# Designing a minibinder for an N-acetyltransferase domain

The target is an N-acetyltransferase domain-containing protein from Gammaproteobacteria.

Target sequence: MDDTIDFLETAANCSLFHRISAYMTAELRESGHDQPEGSLTVADLQHAHAIFACRELSILGMIVVRLPADAEPARLYRLWIVPSARRSGIGRALMMQAERFVAGEGVQAIEFDTGQDLIPAVALYRSLDYKEKPFLERSPRSLLFRKSLASFQPEFERPTNTP

Starting binder: MRESSLPIYIYREGSDKRKPLSPEEIRRKLRRALRRRGLEDLFERLEEAAKERDIDDPGEQALFFLELIFELSQSKSGKFDPRGEFIKVLREE

Backbone model:
């Protein structure tokens, strides 16, 4: 069988997102880690996109992207990989796909918060050249990451799904 | 064509070009995968579950089916079953 990873993208406020988010939350609590980083309100969901990594429609993981209204950075949320698929490159693939999605929308930067005690996730972000930024209003247990996408080039003939 | 609040797109690995992925294609792939495993009755139960919940939007139905299949795959671990009634419907074979 083909072990190609595909990415499904849709509006984040959907039943699949909510189901996976429940598993993520339960796993964090069961492991004694902090709650998921960053508030993702109902209002935020109305403007967010979920990207699911899958193989033959078996879901392997998720990430959520909120696109900005202005020249602000896009924000990422809820990176989660099913336990059985971890350490196989899925997390990196999801982050890279989110970056392509954001760049394809013409957005020039990504930011997000994460718990500093989420060691594998923090290591992944550093490996993708995200820079830690000071964030005076945040909890001391949280890290703010940012990456500039200014070197990315939008595709010329991208399908017309932009305003 | 029916406009959906949940249009679904697909990116193939290594591509930054997204394509619309029709709910009908998702349904056909799921049905085929289940049929190959002798589980076509499960697909019929998925359709019944969607009807019972009054889910009419094709995109919502497709995502609902993916949610049910995901939930079934996780129940093997025994850790996550926040909608046990849901899994029970899937398992009454």
């Amino acid at each position: 069988m083909d072990d190609t990873i595909d990415f499904l993208e849709t509006a984040a406020n959907c039943s699949l997102f909510h189901r996976i988010s429940a598993y993520m939350t339960a796993e964090l609590r069961e492991s004694g880690h902090d709650q998921p980083e960053g508030s993702l309100t109902v209002a935020d969901l109305q403007h967010a996109h979920a990207i699911f990594a899958c193989r033959e429609l078996s879901i392997l993981g998720m990430i959520v992207v909120r696109l900005p209204a202005d020249a602000e950075p896009a924000r990422l949320y809820r990176l989660w990989i099913v336990p059985s698929a971890r350490r196989s490159g899925i997390g990196r693939a999801l982050m890279m796909q989110a970056e392509r999605f954001v760049a394809g929308e013409g957005v020039q930067a990504i930011e997000f918060d994460t718990g500093q005690d989420l060691i594998p996730a923090v290591a992944l972000y550093r490996s993708l050249d995200y820079k830690e930024k000071p964030f005076l209003e945040r909890s001391p247990r949280s890290l703010l990451f940012r990456k500039s996408l200014a070197s990315f080039q939008p595709e010329f003939e991208r399908p017309t799904n932009t305003p | 064509m029916r406009e959906s609040s949940l249009p679904i797109y697909i990116y193939r690995e290594g591509s930054d070009k997204r394509k619309p992925l029709s709910p009908e294609e998702i349904r056909r792939k799921l049905r085929r995968a289940l049929r190959r495993r002798g589980l076509e009755d499960l697909f019929e139960r998925l359709e019944e579950a969607a009807k019972e919940r009054d889910i009419d939007d094709p995109g919502e139905q497709a995502l609902f089916f993916l949610e049910l299949i995901f939930e079934l795959s996780q129940s093997k671990s025994g850790k996550f079953d926040p909608r046990g009634e849901f899994i029970k419907v899937l398992r009454e074979e």

Every structure and outcome here is predicted, and none is measured.

## The binder's third helix, strand and loops

Problem: Binder residues Gln74, in the third helix, and Phe80, in a loop, both rest against target Tyr23. What happens on swapping glutamine 74 to methionine and phenylalanine 80 to alanine?

Solution: Predicted binding is about the same, so the starting binder remains the parent sequence. Met74 still meets target Tyr23 while Ala80 loses contact, suggesting that the loop's ring is dispensable.

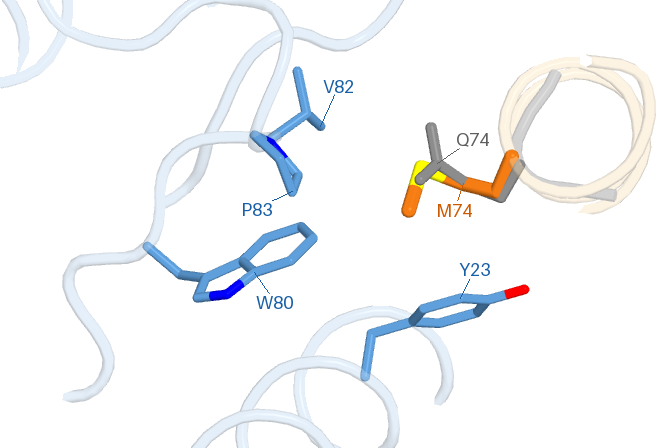
Glutamine 74 to methionine, with the old side chain gray, the new one orange, and target Tyr23, Trp80 and Val82 blue. Throughout, dashed lines are the polar contacts of just the one model drawn; the description keeps to bonds found in a majority of the models.

Problem: On the binder's strand, Tyr11 pairs its backbone with target Phe7 and lies against that residue and target Gln97. Binder loop residue Arg18 forms a salt bridge with target Glu9. How do tyrosine 11 to phenylalanine and arginine 18 to aspartate fare?

Solution: Predicted binding is weaker, and both swaps are dropped. Phe11 keeps the pairing but trades its packing for target Glu9, while Asp18 has no lasting partner. Losing either the hydroxyl or the salt bridge could be responsible.

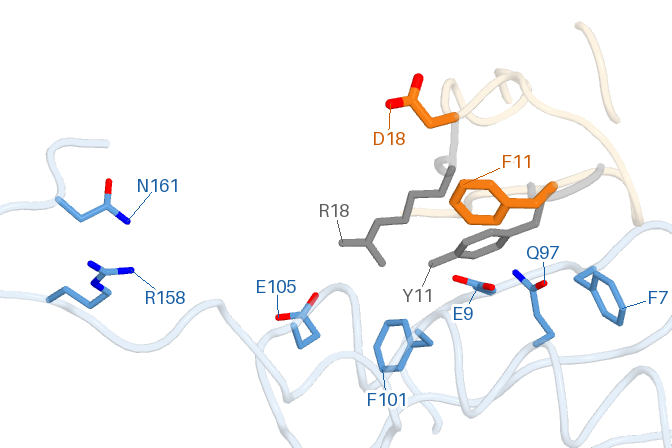
Tyrosine 11 to phenylalanine and arginine 18 to aspartate, with target Phe7, Glu9 and Gln97.

Problem: Binder loop residue Pro7 makes a backbone hydrogen bond to target Thr10. Third-helix Glu67 touches target Leu16, hydrogen-bonds to target Ser15 and pairs with the charge of target Arg19. What follows from proline 7 to threonine and glutamate 67 to arginine?

Solution: A predicted loss, so the parent sequence stays. Thr7 preserves the backbone bond, but Arg67 touches only target Arg19. Replacing a salt bridge with neighboring positive charges is the likely cost.

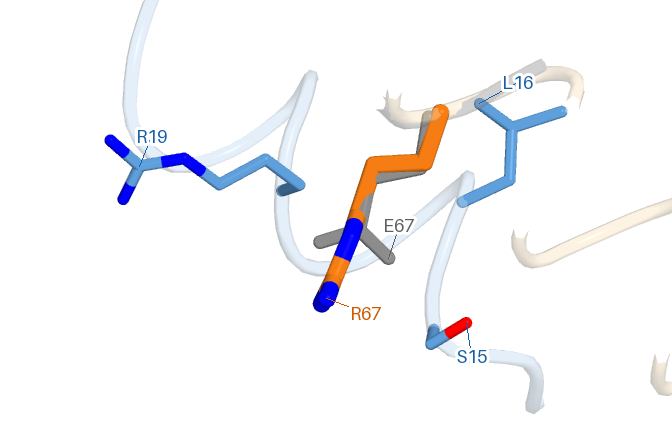
Glutamate 67 to arginine, with target Ser15, Leu16 and Arg19.

Problem: In the binder's loops, Lys17 has no regular target partner, and Arg83 sits near the like-charged target Arg19. Do lysine 17 to histidine and arginine 83 to methionine matter?

Solution: The predicted effect is neutral, and neither is kept. Neither new residue settles against the target, so the repulsion removed was probably minor.

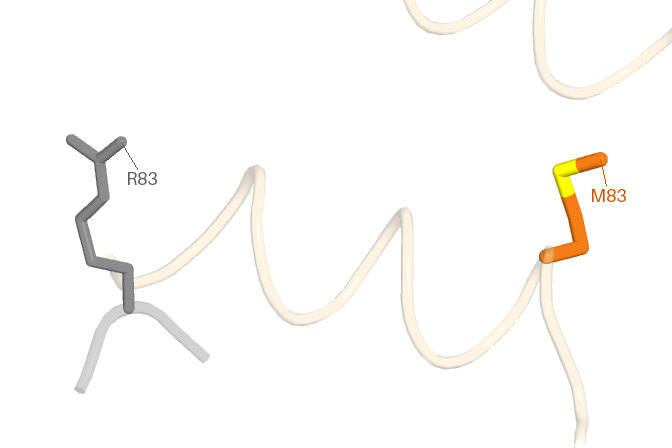
Arginine 83 to methionine, with the old binder overlaid on the new pose and no target residue near enough to draw.

Problem: Binder Leu6, in a loop, grazes target Thr10, Ala11 and Cys14. Third-helix Leu66 brushes target Leu8, Leu16 and Leu57. What about leucine 6 to phenylalanine with leucine 66 to asparagine?

Solution: The pair is expected to hurt and is discarded. Phe6 meets target Cys14, Asn66 remains loosely engaged, and binder Tyr11 shifts its packing from target Phe7 and Gln97 to target Glu9. That shift, or a polar amide among leucines, may explain the result.

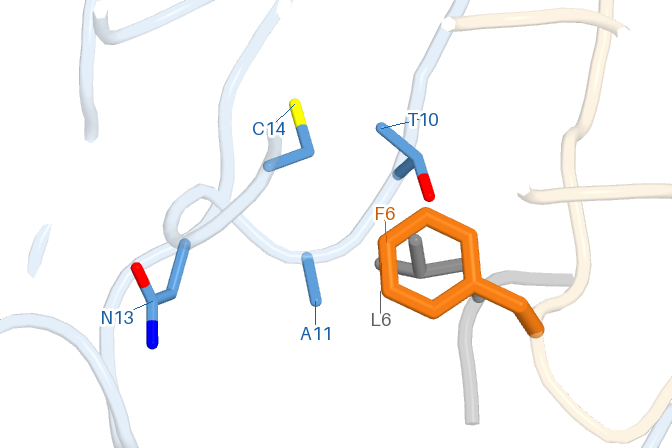
Leucine 6 to phenylalanine, with target Thr10, Ala11 and Cys14.

## The target's hydrophobic pocket and its rim

Problem: Binder Phe70 reaches from the third helix into a pocket formed by target Arg19, Ile20, Tyr23, Trp80 and Val82. Nearby, binder Glu67 holds target Ser15, Leu16 and Arg19. What do glutamate 67 to aspartate and phenylalanine 70 to methionine do?

Solution: Predicted binding is much weaker, and the parent sequence stands. Asp67 retains only target Arg19, salt bridge included. Met70 touches target Ile20, Tyr23 and Ile59 but misses target Trp80 and Val82. Both the shorter acid and the missing ring plausibly contribute.

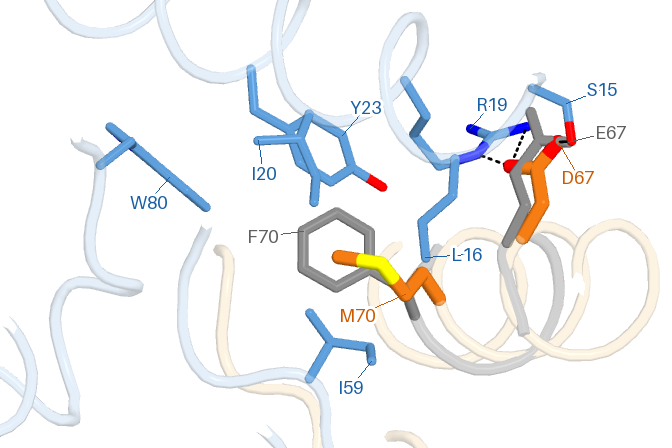
Phenylalanine 70 to methionine and glutamate 67 to aspartate, with target Arg19, Ile20, Tyr23 and Trp80.

Problem: In the binder's loops, Pro7 bonds through its backbone to target Thr10, and Phe80 leans on target Tyr23. How does a variant with proline 7 to valine and phenylalanine 80 to isoleucine compare?

Solution: Predicted binding is essentially unchanged, so it is set aside. Val7 keeps the bond, which apparently needs no particular side chain. Ile80 lets go of the target, again suggesting that this contact matters little.

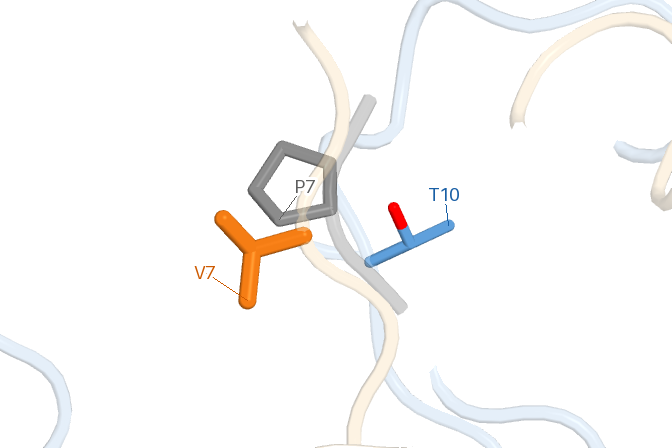
Proline 7 to valine, with target Thr10.

## Along the paired strands

Problem: Just past the binder's strand, Glu13 touches target Ile5 and hydrogen-bonds to its backbone. Third-helix Glu71 forms a salt bridge with target Arg19 and both touches and hydrogen-bonds to target Tyr23. What comes of glutamate 13 to glutamine and glutamate 71 to aspartate?

Solution: Predicted binding is stronger, and this variant becomes the parent sequence. Gln13 keeps backbone pairing with target Ile5 and adds packing against target Phe7. Asp71 loses the salt bridge but gains a backbone hydrogen bond to target Tyr23. A neutral amide may suit those nonpolar neighbors, though neither swap is tested alone.

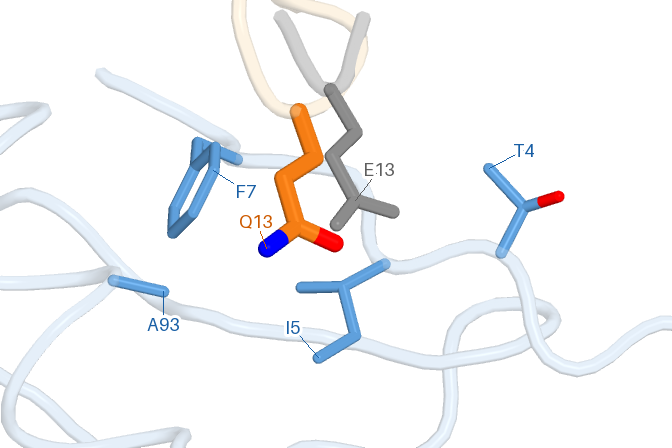
Glutamate 13 to glutamine, with target Thr4, Ile5 and Phe7.

Problem: Binder strand residues Tyr9 and Tyr11 pair backbones with target Glu9 and Phe7, respectively, and the latter tyrosine lies against target Phe7 and Gln97. What is the effect of tyrosine 9 to lysine and tyrosine 11 to asparagine?

Solution: The predicted effect is negative, so both tyrosines stay. The backbone bonds survive, and Asn11 still reaches target Gln97 but no longer covers target Phe7. Reduced side-chain packing may contribute.

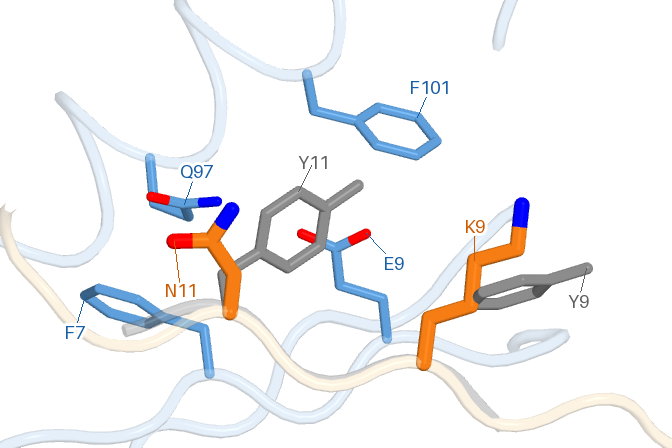
Tyrosine 11 to asparagine and tyrosine 9 to lysine, with target Phe7, Glu9 and Gln97.

Problem: Binder strand residue Ile10 sits against target Asp6 and Leu8, while binder Arg18 now forms salt bridges with target Glu9 and Glu105. Where do isoleucine 10 to threonine and arginine 18 to alanine lead?

Solution: To a predicted loss, and neither carries forward. Thr10 only skims the target strand, and Ala18 cannot form salt bridges. Lost nonpolar contact and lost charge pairing are both plausible causes.

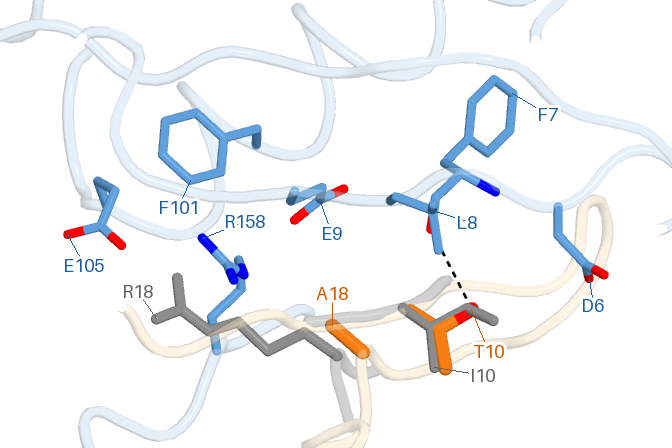
Isoleucine 10 to threonine and arginine 18 to alanine, with target Asp6, Leu8, Glu9 and Glu105.

## Where the binder's helices meet the target

Problem: In the parent sequence, binder Leu66 contacts target Leu57, and binder Phe70 nestles among target Ile20, Tyr23, Ile59, Trp80 and Val82. How do leucine 66 to phenylalanine and phenylalanine 70 to tyrosine perform?

Solution: The predicted loss is large, and the variant is dropped. The binder shifts position, with Phe66 against target Leu8, Leu16 and Ile59, and Tyr70 losing target Trp80 and Val82. Extra bulk, or a hydroxyl in a greasy pocket, may unseat the helix.

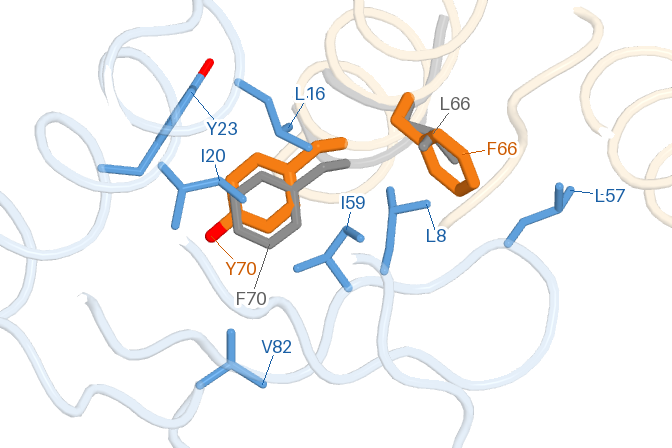
Phenylalanine 70 to tyrosine and leucine 66 to phenylalanine, with target Leu8, Leu16, Ile20 and Tyr23.

Problem: Binder Glu67 still engages target Ser15, Leu16 and Arg19, beside binder Phe70 in the pocket. What about glutamate 67 to aspartate with phenylalanine 70 to tryptophan?

Solution: These swaps are expected to hurt greatly and are not kept. Trp70 retains every pocket partner and adds a hydrogen bond to the backbone of target Ile59. Asp67 keeps its salt bridge but again loses target Ser15. That lost bond is a suspect, as is crowding by the larger ring.

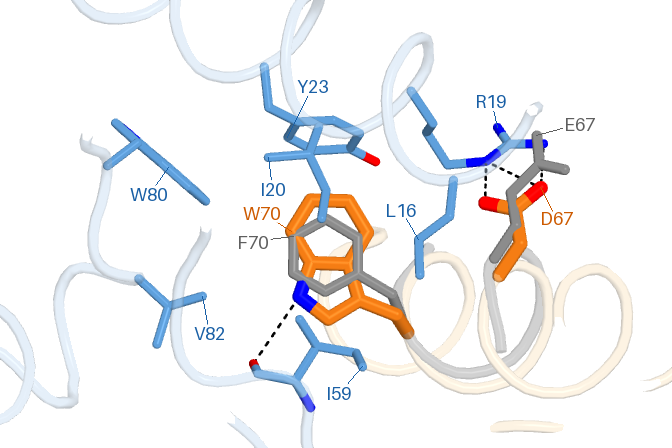
Phenylalanine 70 to tryptophan and glutamate 67 to aspartate, with target Arg19, Ile59, Trp80 and Val82.

Problem: Leu30, in the binder's first helix, touches target Leu57, while binder Glu67 bonds to target Ser15 and Arg19. What happens with leucine 30 to tyrosine and glutamate 67 to proline?

Solution: Predicted binding is far weaker, leaving the parent sequence in place. Tyr30 hardly reaches target Leu57. Pro67 keeps the same neighbors without the hydrogen bond or salt bridge. Those losses probably matter, and proline may also strain the helix.

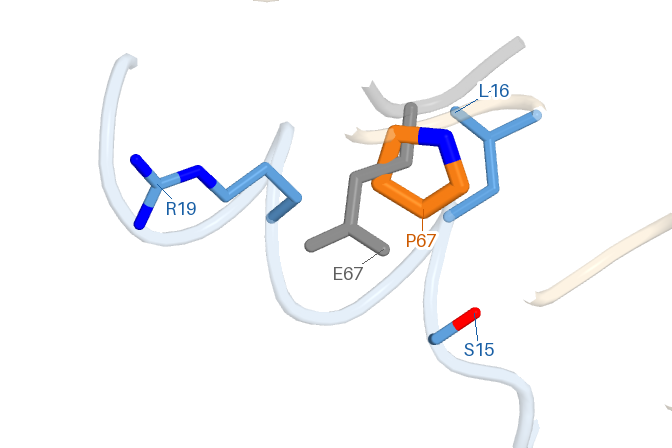
Glutamate 67 to proline, with target Ser15, Leu16 and Arg19.

Problem: Binder Ile26, in the first helix, grazes target Leu57, and binder loop residue Pro82 has no lasting target contact. What do isoleucine 26 to leucine and proline 82 to isoleucine bring?

Solution: There is no clear predicted change, and neither is adopted. Leu26 sits more fully against target Leu57, which apparently adds little, and Ile82 stays unengaged.

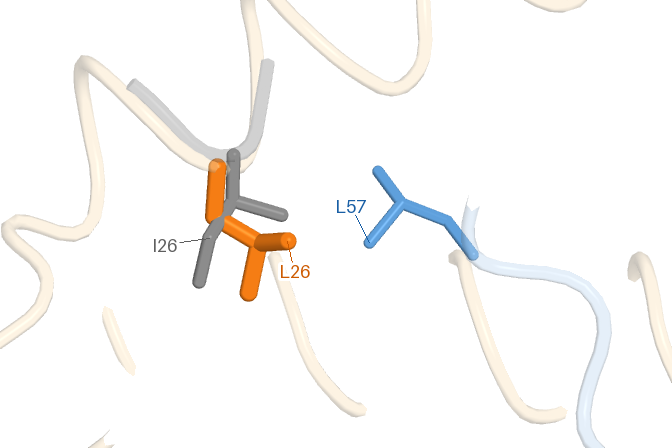
Isoleucine 26 to leucine, with target Leu57.

## The strand beside target Gln97

Problem: Binder Tyr11 lies against target Phe7 and Gln97, while binder loop residue Ser77 has no consistent target partner. How do tyrosine 11 to lysine and serine 77 to glutamate fare?

Solution: The predicted effect is positive, and both enter the parent sequence. Lys11 keeps backbone pairing with target Phe7 and adds a hydrogen bond to target Gln97, despite the positive target Arg100 nearby. That bond may help, but Glu77, though unengaged, could contribute through charge or folding.

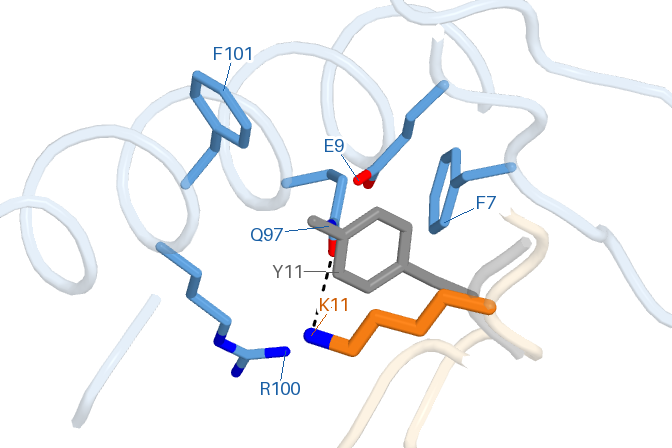
Tyrosine 11 to lysine, with target Phe7, Gln97 and Arg100.

## The whole interface

The best predicted design carries glutamate 13 to glutamine, glutamate 71 to aspartate, tyrosine 11 to lysine and serine 77 to glutamate.

Final binder: MRESSLPIYIKRQGSDKRKPLSPEEIRRKLRRALRRRGLEDLFERLEEAAKERDIDDPGEQALFFLELIFDLSQSKEGKFDPRGEFIKVLREE

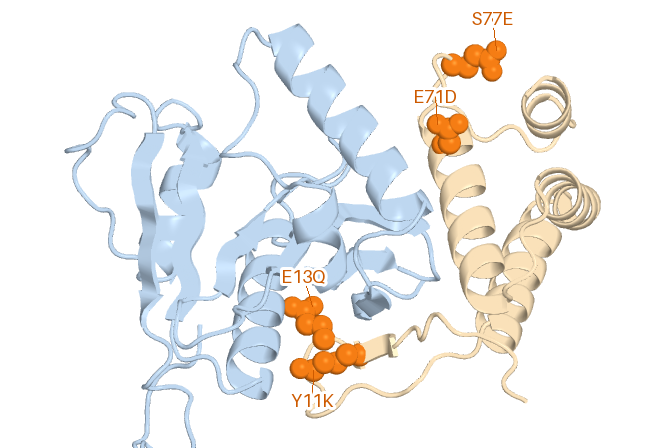
The final complex, with the target pale blue, the binder pale orange and side chains that differ from the start as orange spheres.

The predictions favor a binder that pairs a strand with the target's backbone and sets a helix over its hydrophobic pocket. On that helix, they favor phenylalanine at position 70, glutamate at 67 to reach both target Ser15 and Arg19, leucine at 66 and possibly aspartate at 71. Along and near the binder's strand, they lean toward a nonpolar residue at 10, a long hydrogen-bond donor at 11, a neutral amide at 13 and arginine at 18. Binder positions 7, 74, 80 and 83 appear tolerant.

Because the swaps come in pairs, each preference is an inference. The clearest warning is against shortening or removing the acid at binder position 67 and altering the ring at 70: every large predicted loss includes at least one of those changes.